User: Which surface does the binder cover on ribosomal protein uL29 from Gammaproteobacteria? These are the sequences.

Target: MLAKEIREKSVKELITLLDETSIEYFKLKMQLTTGQLPTHRQVRESRKNIALIKTIINEKRLADGTE

Starting antibody Fv: VH: QVQLVQSGSELKKPGASVRISCKASGYTFDDDMMNWVRQAPGQGLEWMGWILTFTDVLTYAQAFTGRFVFSLDTSVNTAYLQINSLEAGDTAVYYCARYDLSERYRDEYWGQGTLVTVSS VL: QSALTQPPSASGSPGQSVTISCTGTSSDIGHFNYISWYQQHPGSAPKLIIYEVSKRPSGVPDRFSGSKSGNTASLTVSGLQAEDEADYYCSSVDTGLQFVFGGGTKLTVL

Here is the predicted structure of the unmutated complex.
Amino acid sequence: MLAKEIREKSVKELITLLDETSIEYFKLKMQLTTGQLPTHRQVRESRKNIALIKTIINEKRLADGTE
Amino acid sequence: QVQLVQSGSELKKPGASVRISCKASGYTFDDDMMNWVRQAPGQGLEWMGWILTFTDVLTYAQAFTGRFVFSLDTSVNTAYLQINSLEAGDTAVYYCARYDLSERYRDEYWGQGTLVTVSS
Amino acid sequence: QSALTQPPSASGSPGQSVTISCTGTSSDIGHFNYISWYQQHPGSAPKLIIYEVSKRPSGVPDRFSGSKSGNTASLTVSGLQAEDEADYYCSSVDTGLQFVFGGGTKLTVL
């Protein structure tokens, strides 16, 4: 997911997206840990998206508060 | 080494609130999950829900939606369970349990348990 | 939230083997290999003895073994000792990412 697409969302929308992405990350980690997911790529991509969403939430909050 | 130390036992009246702490030592909250588990006297283990320490994303088991609140304070490496509007049926031992989500050897740690007694 | 089904009790004599079953569904035991077994003595917190179906944490003797077939997980305790007398719980995770425990099995060493 591109940073530009994430920045177009409101803080409320980004919090929802963070929740959804975090749940998917947990599912992928469980599948990887138990040998039910053959590659680390999906886990790495999900982790990068979580980090990016958190960064952009912080940027929006520091700029002028919540939106 | 790694320990989860819970707050002491509580004696409460119906309608009161209680907050149980679960302090981690020997590691810092990272890529892991904190679970909360209830065990009523003479009963089995009952999963209450989990909270992810890296995002604060959480879920509650259906029976524990409403009066039960999980939270974290990462500055003091502590997880919390708050129980509001206590009922007699809330009398139980409450455990925190850490699951490691890293790609390393899986470790799991349990707190010693906190007895909450609710009586009039 | 569904409970996993365990027999309420099991027993064996010292030196024998006992197997405790844990039956779930295709949405938990049958879906993920995230299956754990816990031992609990009276007054103590549960102790993890098996994870990921069949793996043992450090310090757990190899006389404790785990397996699964379809929707049923099994814990086998061989070479029973008096200290094995405890409550045993299985747990898993379902496709909704909810954890679930079995009802527990009281193991008695005769």
């Amino acid at each position: 997911m591109l940073a530009k697409e994430i920045r177009e969302k409101s803080v409320k929308e980004l919090i929802t997206l963070l929740d959804e992405t975090s749940i998917e990350y947990f599912k992928l980690k469980m599948q990887l840990t138990t040998g039910q997911l053959p590659t680390h790529r999906q886990v790495r991509e999900s982790r990068k998206n979580i980090a990016l969403i958190k960064t952009i939430i912080n940027e929006k909050r520091l700029a002028d508060g919540t939106e | 080494q790694v320990q989860l130390v819970q707050s002491g036992s509580e004696l409460k009246k119906p309608g009161a609130s209680v907050r149980i702490s679960c302090k981690a030592s020997g590691y810092t909250f990272d890529d892991d999950m904190m679970n909360w588990v209830r065990q009523a006297p003479g009963q089995g283990l009952e999963w209450m829900g989990w909270i992810l320490t890296f995002t604060d994303v959480l879920t509650y088991a259906q029976a524990f939606t409403g009066r039960f609140v999980f939270s974290l304070d990462t500055s003091v490496n502590t997880a919390y369970l708050q129980i509001n509007s206590l009922e007699a049926g809330d009398t139980a031992v409450y455990y925190c349990a850490r699951y490691d989500l890293s790609e390393r050897y899986r470790d799991e740690y349990w707190g010693q348990g906190t007895l909450v007694t609710v009586s009039s | 939230q569904s409970a996993l089904t365990q027999p309420p009790s099991a027993s064996g004599s010292p030196g024998q083997s006992v197997t405790i079953s844990c039956t779930g569904t295709s949405s938990d035991i049958g879906h993920f290999n995230y299956i754990s077994w816990y031992q609990q003595h009276p007054g103590s917190a549960p102790k993890l003895i098996i994870y990921e179906v069949s793996k043992r944490p450090s310090g757990v003797p190899d006389r404790f073994s785990g397996s699964k077939s379809g929707n049923t997980a099994s814990l086998t305790v061989s070479g029973l000792q008096a200290e094995d007398e405890a409550d045993y719980y299985c747990s898993s995770v379902d496709t909704g990412l909810q954890f679930v425990f079995g009802g527990g099995t009281k193991l008695t060493v005769l």

Model: It covers a mostly helical face, spanning target L18 to Q36 and including R47, I50 and K54. Numbering is sequential along each chain. All structures and effects here are predicted, not measured. Each mutant is compared with the reference, the best design so far.

User: The starting design has no reliable pose, so its contacts are unknown. Does L to K at heavy-chain position 52 gain or lose predicted affinity?

Model: It loses affinity in the prediction. The pose stays uncertain, leaving the cause open.

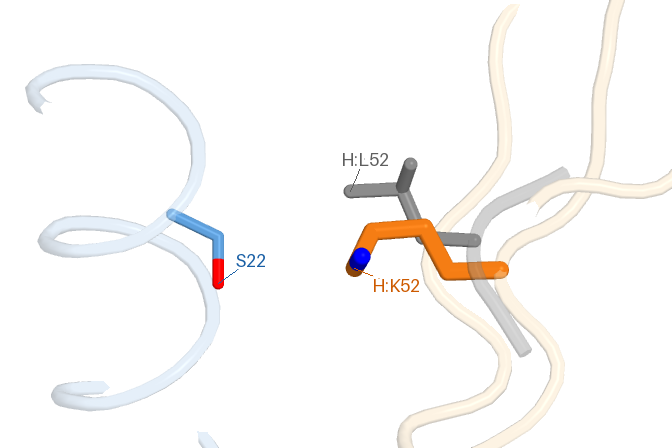
Heavy-chain L to K at 52 near target S22, with the old side chain gray, the new orange and the target blue. Dashes in these pictures mark polar contacts in a single prediction; the text follows the consensus of the predictions, so the two can differ.

User: True or false: F to Y at heavy-chain 54 strengthens predicted binding.

Model: False; it is essentially unchanged, and the added hydroxyl settles no pose. The reference stays.

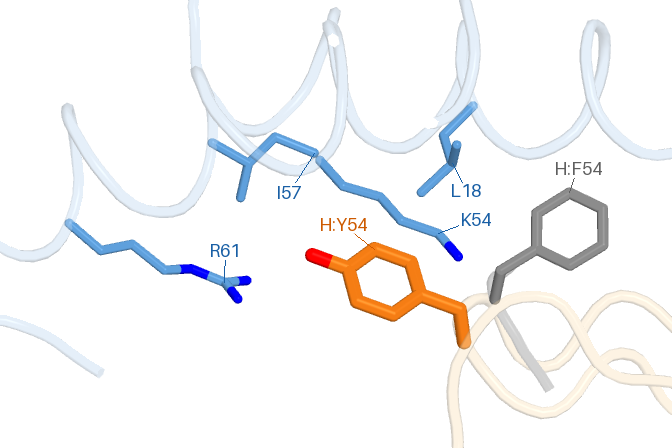
Heavy-chain F to Y at 54, with target L18, K54, I57 and R61.

User: Is L to V at heavy-chain 52 with Y to I at light-chain 34 better, worse or the same?

Model: Worse, as modelled. Both side chains shrink, but no dependable pose shows whether that matters.

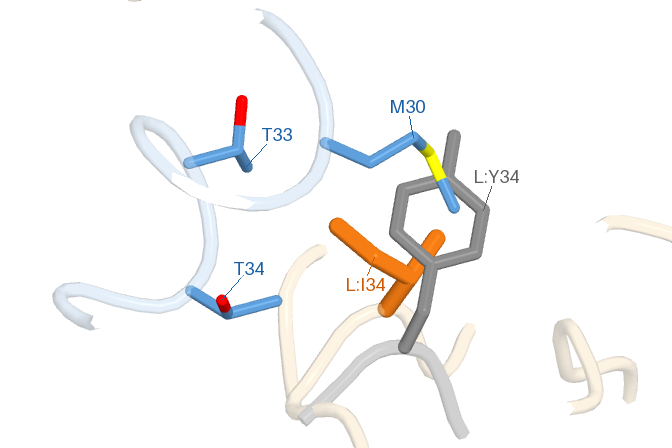
Light-chain Y to I at 34, with target M30, T33 and T34.

User: Would L to M at light-chain 97 leave binding unaffected?

Model: No, predicted binding rises, making this the reference. A pose emerges with M97 against target I23, F26, K27 and M30. Unbranched, flexible methionine probably molds to this largely nonpolar patch better than leucine.

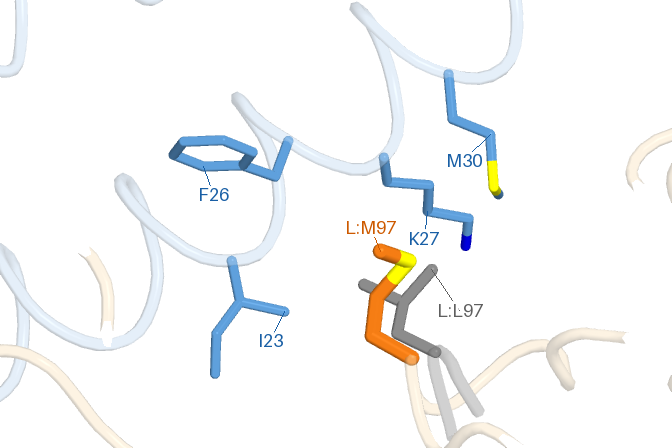
Light-chain L to M at 97, with target I23, F26, K27 and M30.

User: Heavy-chain Y105 makes no lasting target contact. Does Y to L there gain or lose affinity?

Model: It loses predicted affinity. Leucine makes no stable contact either, so the interface offers no explanation.

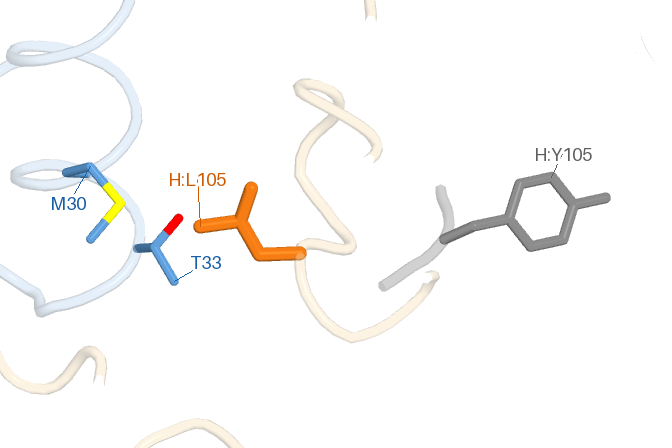
Heavy-chain Y to L at 105, with target M30 and T33.

User: In the heavy chain, D32 grazes target F26, T55 brushes L18, S22, I50 and K54, and L101 rests on F26. True or false: D to N at 32, T to V at 55 and L to I at 101 together strengthen binding.

Model: False; predicted binding is far weaker, and the pose becomes unreliable. No single substitution can be blamed.

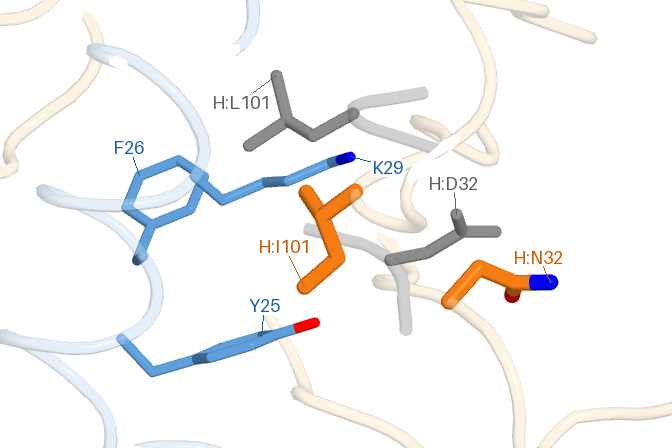
Heavy-chain L to I at 101 and D to N at 32, with target Y25, F26 and K29.

User: Heavy-chain L101 meets target F26, heavy-chain E103 skims L32 and H40, and light-chain Y34 lies against M30 and T34. How do L to Y at 101, E to Y at 103 and Y to G at 34 compare?

Model: Far worse in the model, with no trustworthy pose. Added bulk may crowd the heavy-chain loop, or glycine may leave target M30 uncovered.

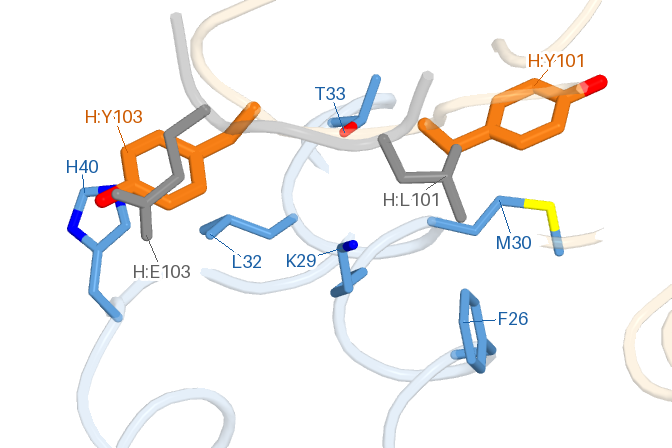
Heavy-chain L to Y at 101 and E to Y at 103, with target F26, K29, L32 and H40.

User: Heavy-chain M33 contacts target F26, while heavy-chain Y105 and light-chain G96 hold no steady contact. Would M to L at 33, Y to L at 105 and G to K at 96 leave binding unaffected?

Model: No, computed binding rises, and all three enter the reference. Only L33 meets the target, still at F26. Heavy-chain T55 gains packing on I50, while light-chain N33 loses Q36. The substitution at 105 hurt alone, so the other two may be responsible.

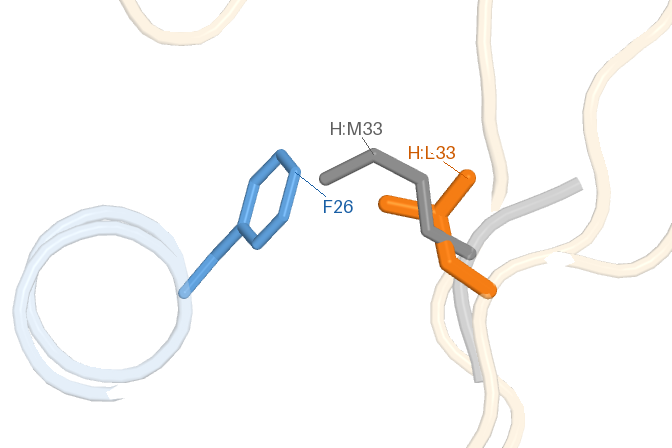
Heavy-chain M to L at 33, with target F26.

User: In the light chain, F32 covers target M30 and Q31, N33 grazes T34, and E52 grazes T33. Do F to Q at 32, N to Y at 33 and E to R at 52 gain or lose affinity?

Model: They lose a great deal of predicted affinity. Y33 reaches target T34 and Q36, and R52 packs against T33 and T34, hydrogen-bonding to the T33 backbone. But Q32 disengages, and light-chain H31 loses its backbone hydrogen bond to Q36. Those losses may outweigh the gains.

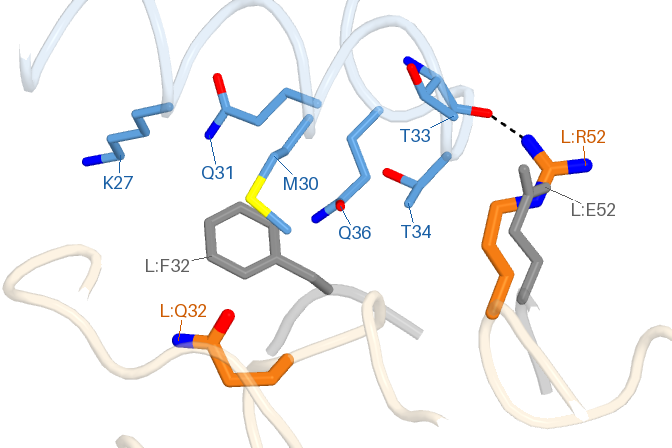
Light-chain F to Q at 32 and E to R at 52, with target M30, Q31, T33 and T34.

User: Light-chain M97 spans target I23, F26, K27 and M30. True or false: M to S there strengthens binding.

Model: False; predicted binding weakens. Serine reaches only F26, which heavy-chain W50 stops touching. It is probably too short and polar for this patch.

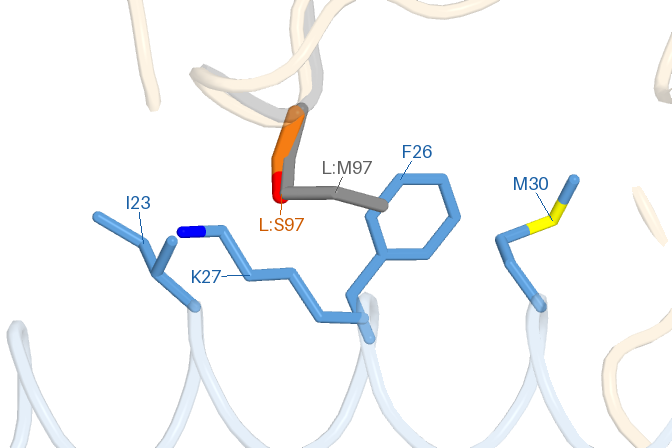
Light-chain M to S at 97, with target I23, F26, K27 and M30.

User: Heavy-chain L52 touches target S22. Heavy-chain F54 lies against R47 and I50, with a backbone hydrogen bond to K54. Is L to M at 52 with F to S at 54 better, worse or the same?

Model: Better in the prediction, so it becomes the reference. M52 still touches S22, and S54 keeps only the backbone bond. Heavy-chain D31 loses a salt bridge with target K29, and heavy-chain T55 leaves I50. The contacts do not explain the gain.

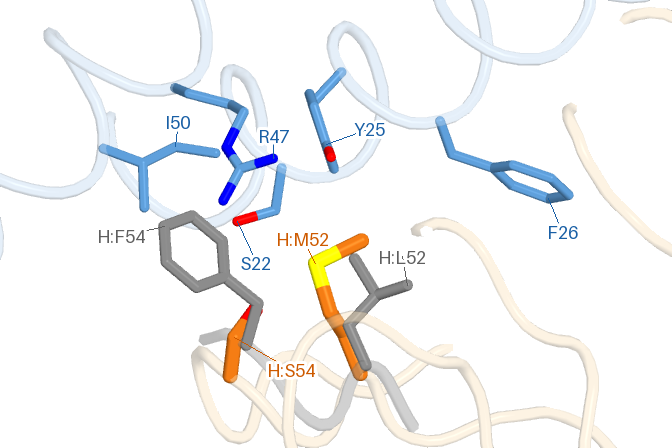
Heavy-chain F to S at 54 and L to M at 52, with target S22, R47 and I50.

User: Heavy-chain L101 rests on target F26 and has a backbone hydrogen bond to K29. Would L to F there leave binding unaffected?

Model: No, modelled binding drops. The ring contacts Y25, F26 and K29, and heavy-chain Y99 gains M30. However, the backbone bond disappears, as does the hydrogen bond from heavy-chain T55 to target S22. The extra bulk may disturb the fit.

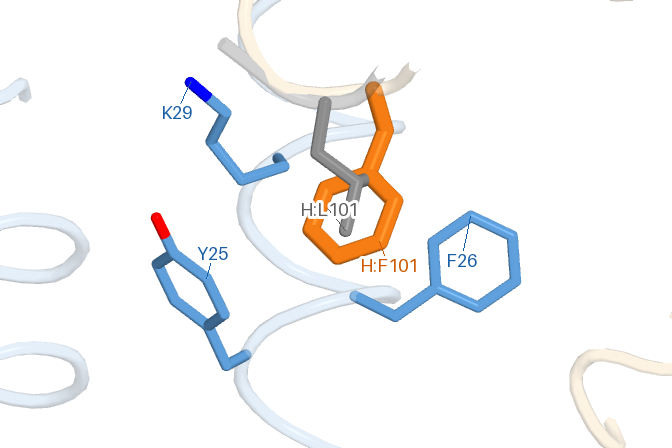
Heavy-chain L to F at 101, with target Y25, F26 and K29.

User: In the light chain, F32 covers target M30 and Q31, Y34 meets M30, and M97 spans I23, F26 and K27. Do F to H at 32, Y to M at 34 and M to Y at 97 gain or lose affinity?

Model: Predicted affinity falls sharply, and no clear pose remains. Reshaping three packing residues together probably spoils the fit.

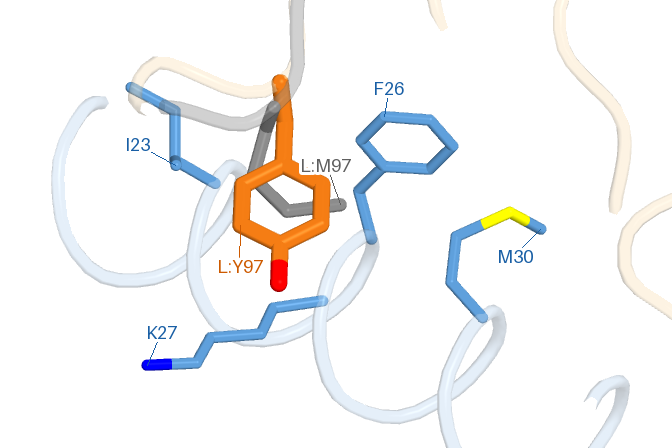
Light-chain M to Y at 97, with target I23, F26, K27 and M30.

User: Heavy-chain S54 and light-chain H31 have backbone hydrogen bonds to target K54 and Q36, respectively, and light-chain M97 covers its patch. True or false: S to N at 54, H to N at 31 and M to G at 97 strengthen binding.

Model: False; computed binding is much weaker, with an uncertain pose. Glycine presumably empties the patch, though the other substitutions may contribute.

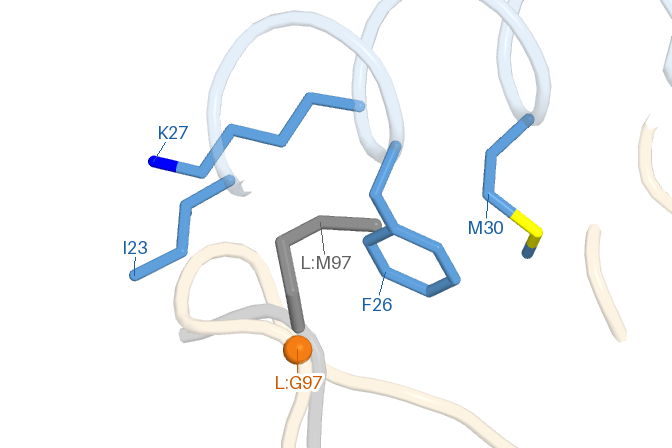
Light-chain M to G at 97, with target I23, F26, K27 and M30.

User: Heavy-chain L101 engages target F26 and K29, while heavy-chain D107 has no lasting contact. How does L to F at 101 with D to L at 107 compare?

Model: Far worse, as predicted. F101 packs against both without the backbone bond, and L107 stays unengaged. The pose moves, parting heavy-chain T55 from target S22 and light-chain E52 from T33. The aspartate may help shape its loop.

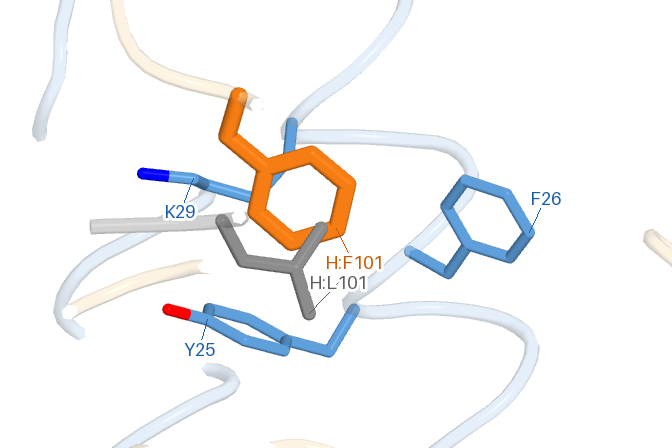
Heavy-chain L to F at 101, with target Y25, F26 and K29.

User: Heavy-chain M52 touches target S22. Would reverting M to L there leave binding unaffected?

Model: No, predicted binding drops steeply, and the pose becomes doubtful. Methionine therefore matters alongside heavy-chain S54, perhaps because an unbranched chain fits better against the helix.

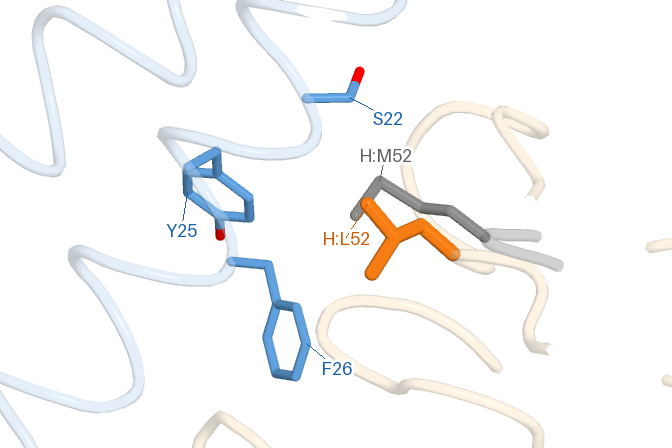
Heavy-chain M to L at 52, with target S22, Y25 and F26.

User: Heavy-chain T55 hydrogen-bonds to target S22. Does T to V there gain or lose affinity?

Model: It loses heavily in the model. The binder shifts, putting V55 against target Y25 and R47 with a backbone bond to K54. Heavy-chain D31 trades Y25 for a K29 salt bridge, and heavy-chain W50 trades I23 for S22. Valine is similar in shape but lacks the hydroxyl, which probably anchors the loop.

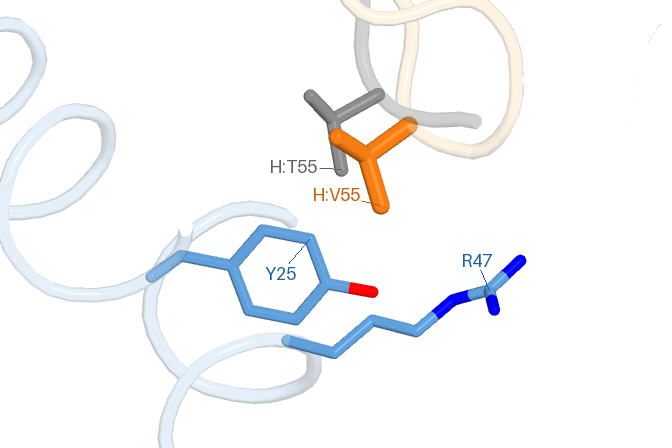
Heavy-chain T to V at 55, with target Y25 and R47.

User: Heavy-chain M52 meets target S22, and heavy-chain L101 engages F26 and K29. True or false: M to L at 52 with L to F at 101 strengthens binding.

Model: False; predicted binding is far weaker. Both retain their partners, including the K29 backbone bond. Light-chain M97 gains target M30, while light-chain V93 loses F26. These small changes hardly explain the drop, but each substitution also hurts alone.

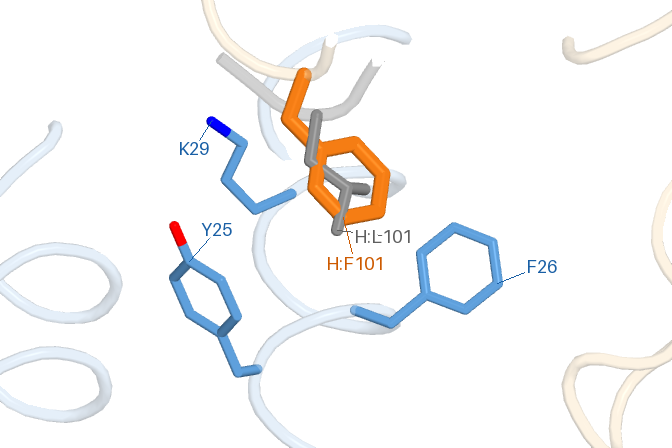
Heavy-chain L to F at 101, with target Y25, F26 and K29.

User: Which design is best overall, and what does this target want?

Model: The best carries heavy-chain M to L at 33, L to M at 52, F to S at 54 and Y to L at 105, plus light-chain G to K at 96 and L to M at 97. It is predicted to bind far better than the start, with moderate confidence in the interface.

Final design: VH: QVQLVQSGSELKKPGASVRISCKASGYTFDDDLMNWVRQAPGQGLEWMGWIMTSTDVLTYAQAFTGRFVFSLDTSVNTAYLQINSLEAGDTAVYYCARYDLSERLRDEYWGQGTLVTVSS VL: QSALTQPPSASGSPGQSVTISCTGTSSDIGHFNYISWYQQHPGSAPKLIIYEVSKRPSGVPDRFSGSKSGNTASLTVSGLQAEDEADYYCSSVDTKMQFVFGGGTKLTVL

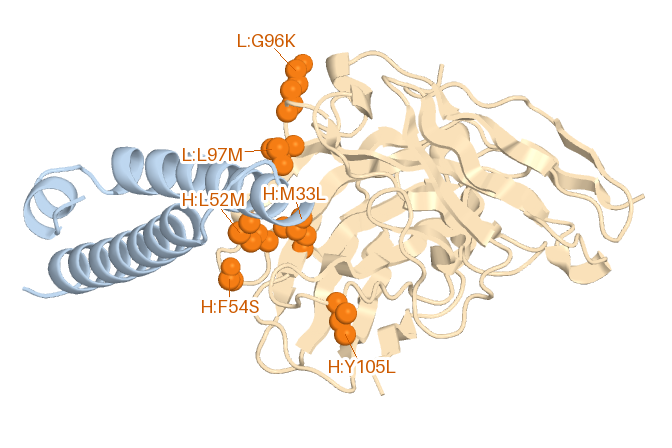
The final complex, with the target pale blue, the binder pale orange and changed side chains as orange spheres.

The predictions favor surrounding target F26 with nonpolar and aromatic side chains: heavy-chain L33, W50, Y99 and L101, and light-chain V93, M97 and F99. Light-chain F32 and Y34 cover target M30. At the edges, heavy-chain D31 bonds to target Y25 and R47, and backbone hydrogen bonds reach K29, Q36 and K54.

The clearest preferences are flexible methionine at light-chain 97 and heavy-chain 52, threonine's hydroxyl at heavy-chain 55 for target S22, and leucine at heavy-chain 101. They argue against small residues at light-chain 97, rings at heavy-chain 101 and valine at heavy-chain 55, even where a substitution adds contacts.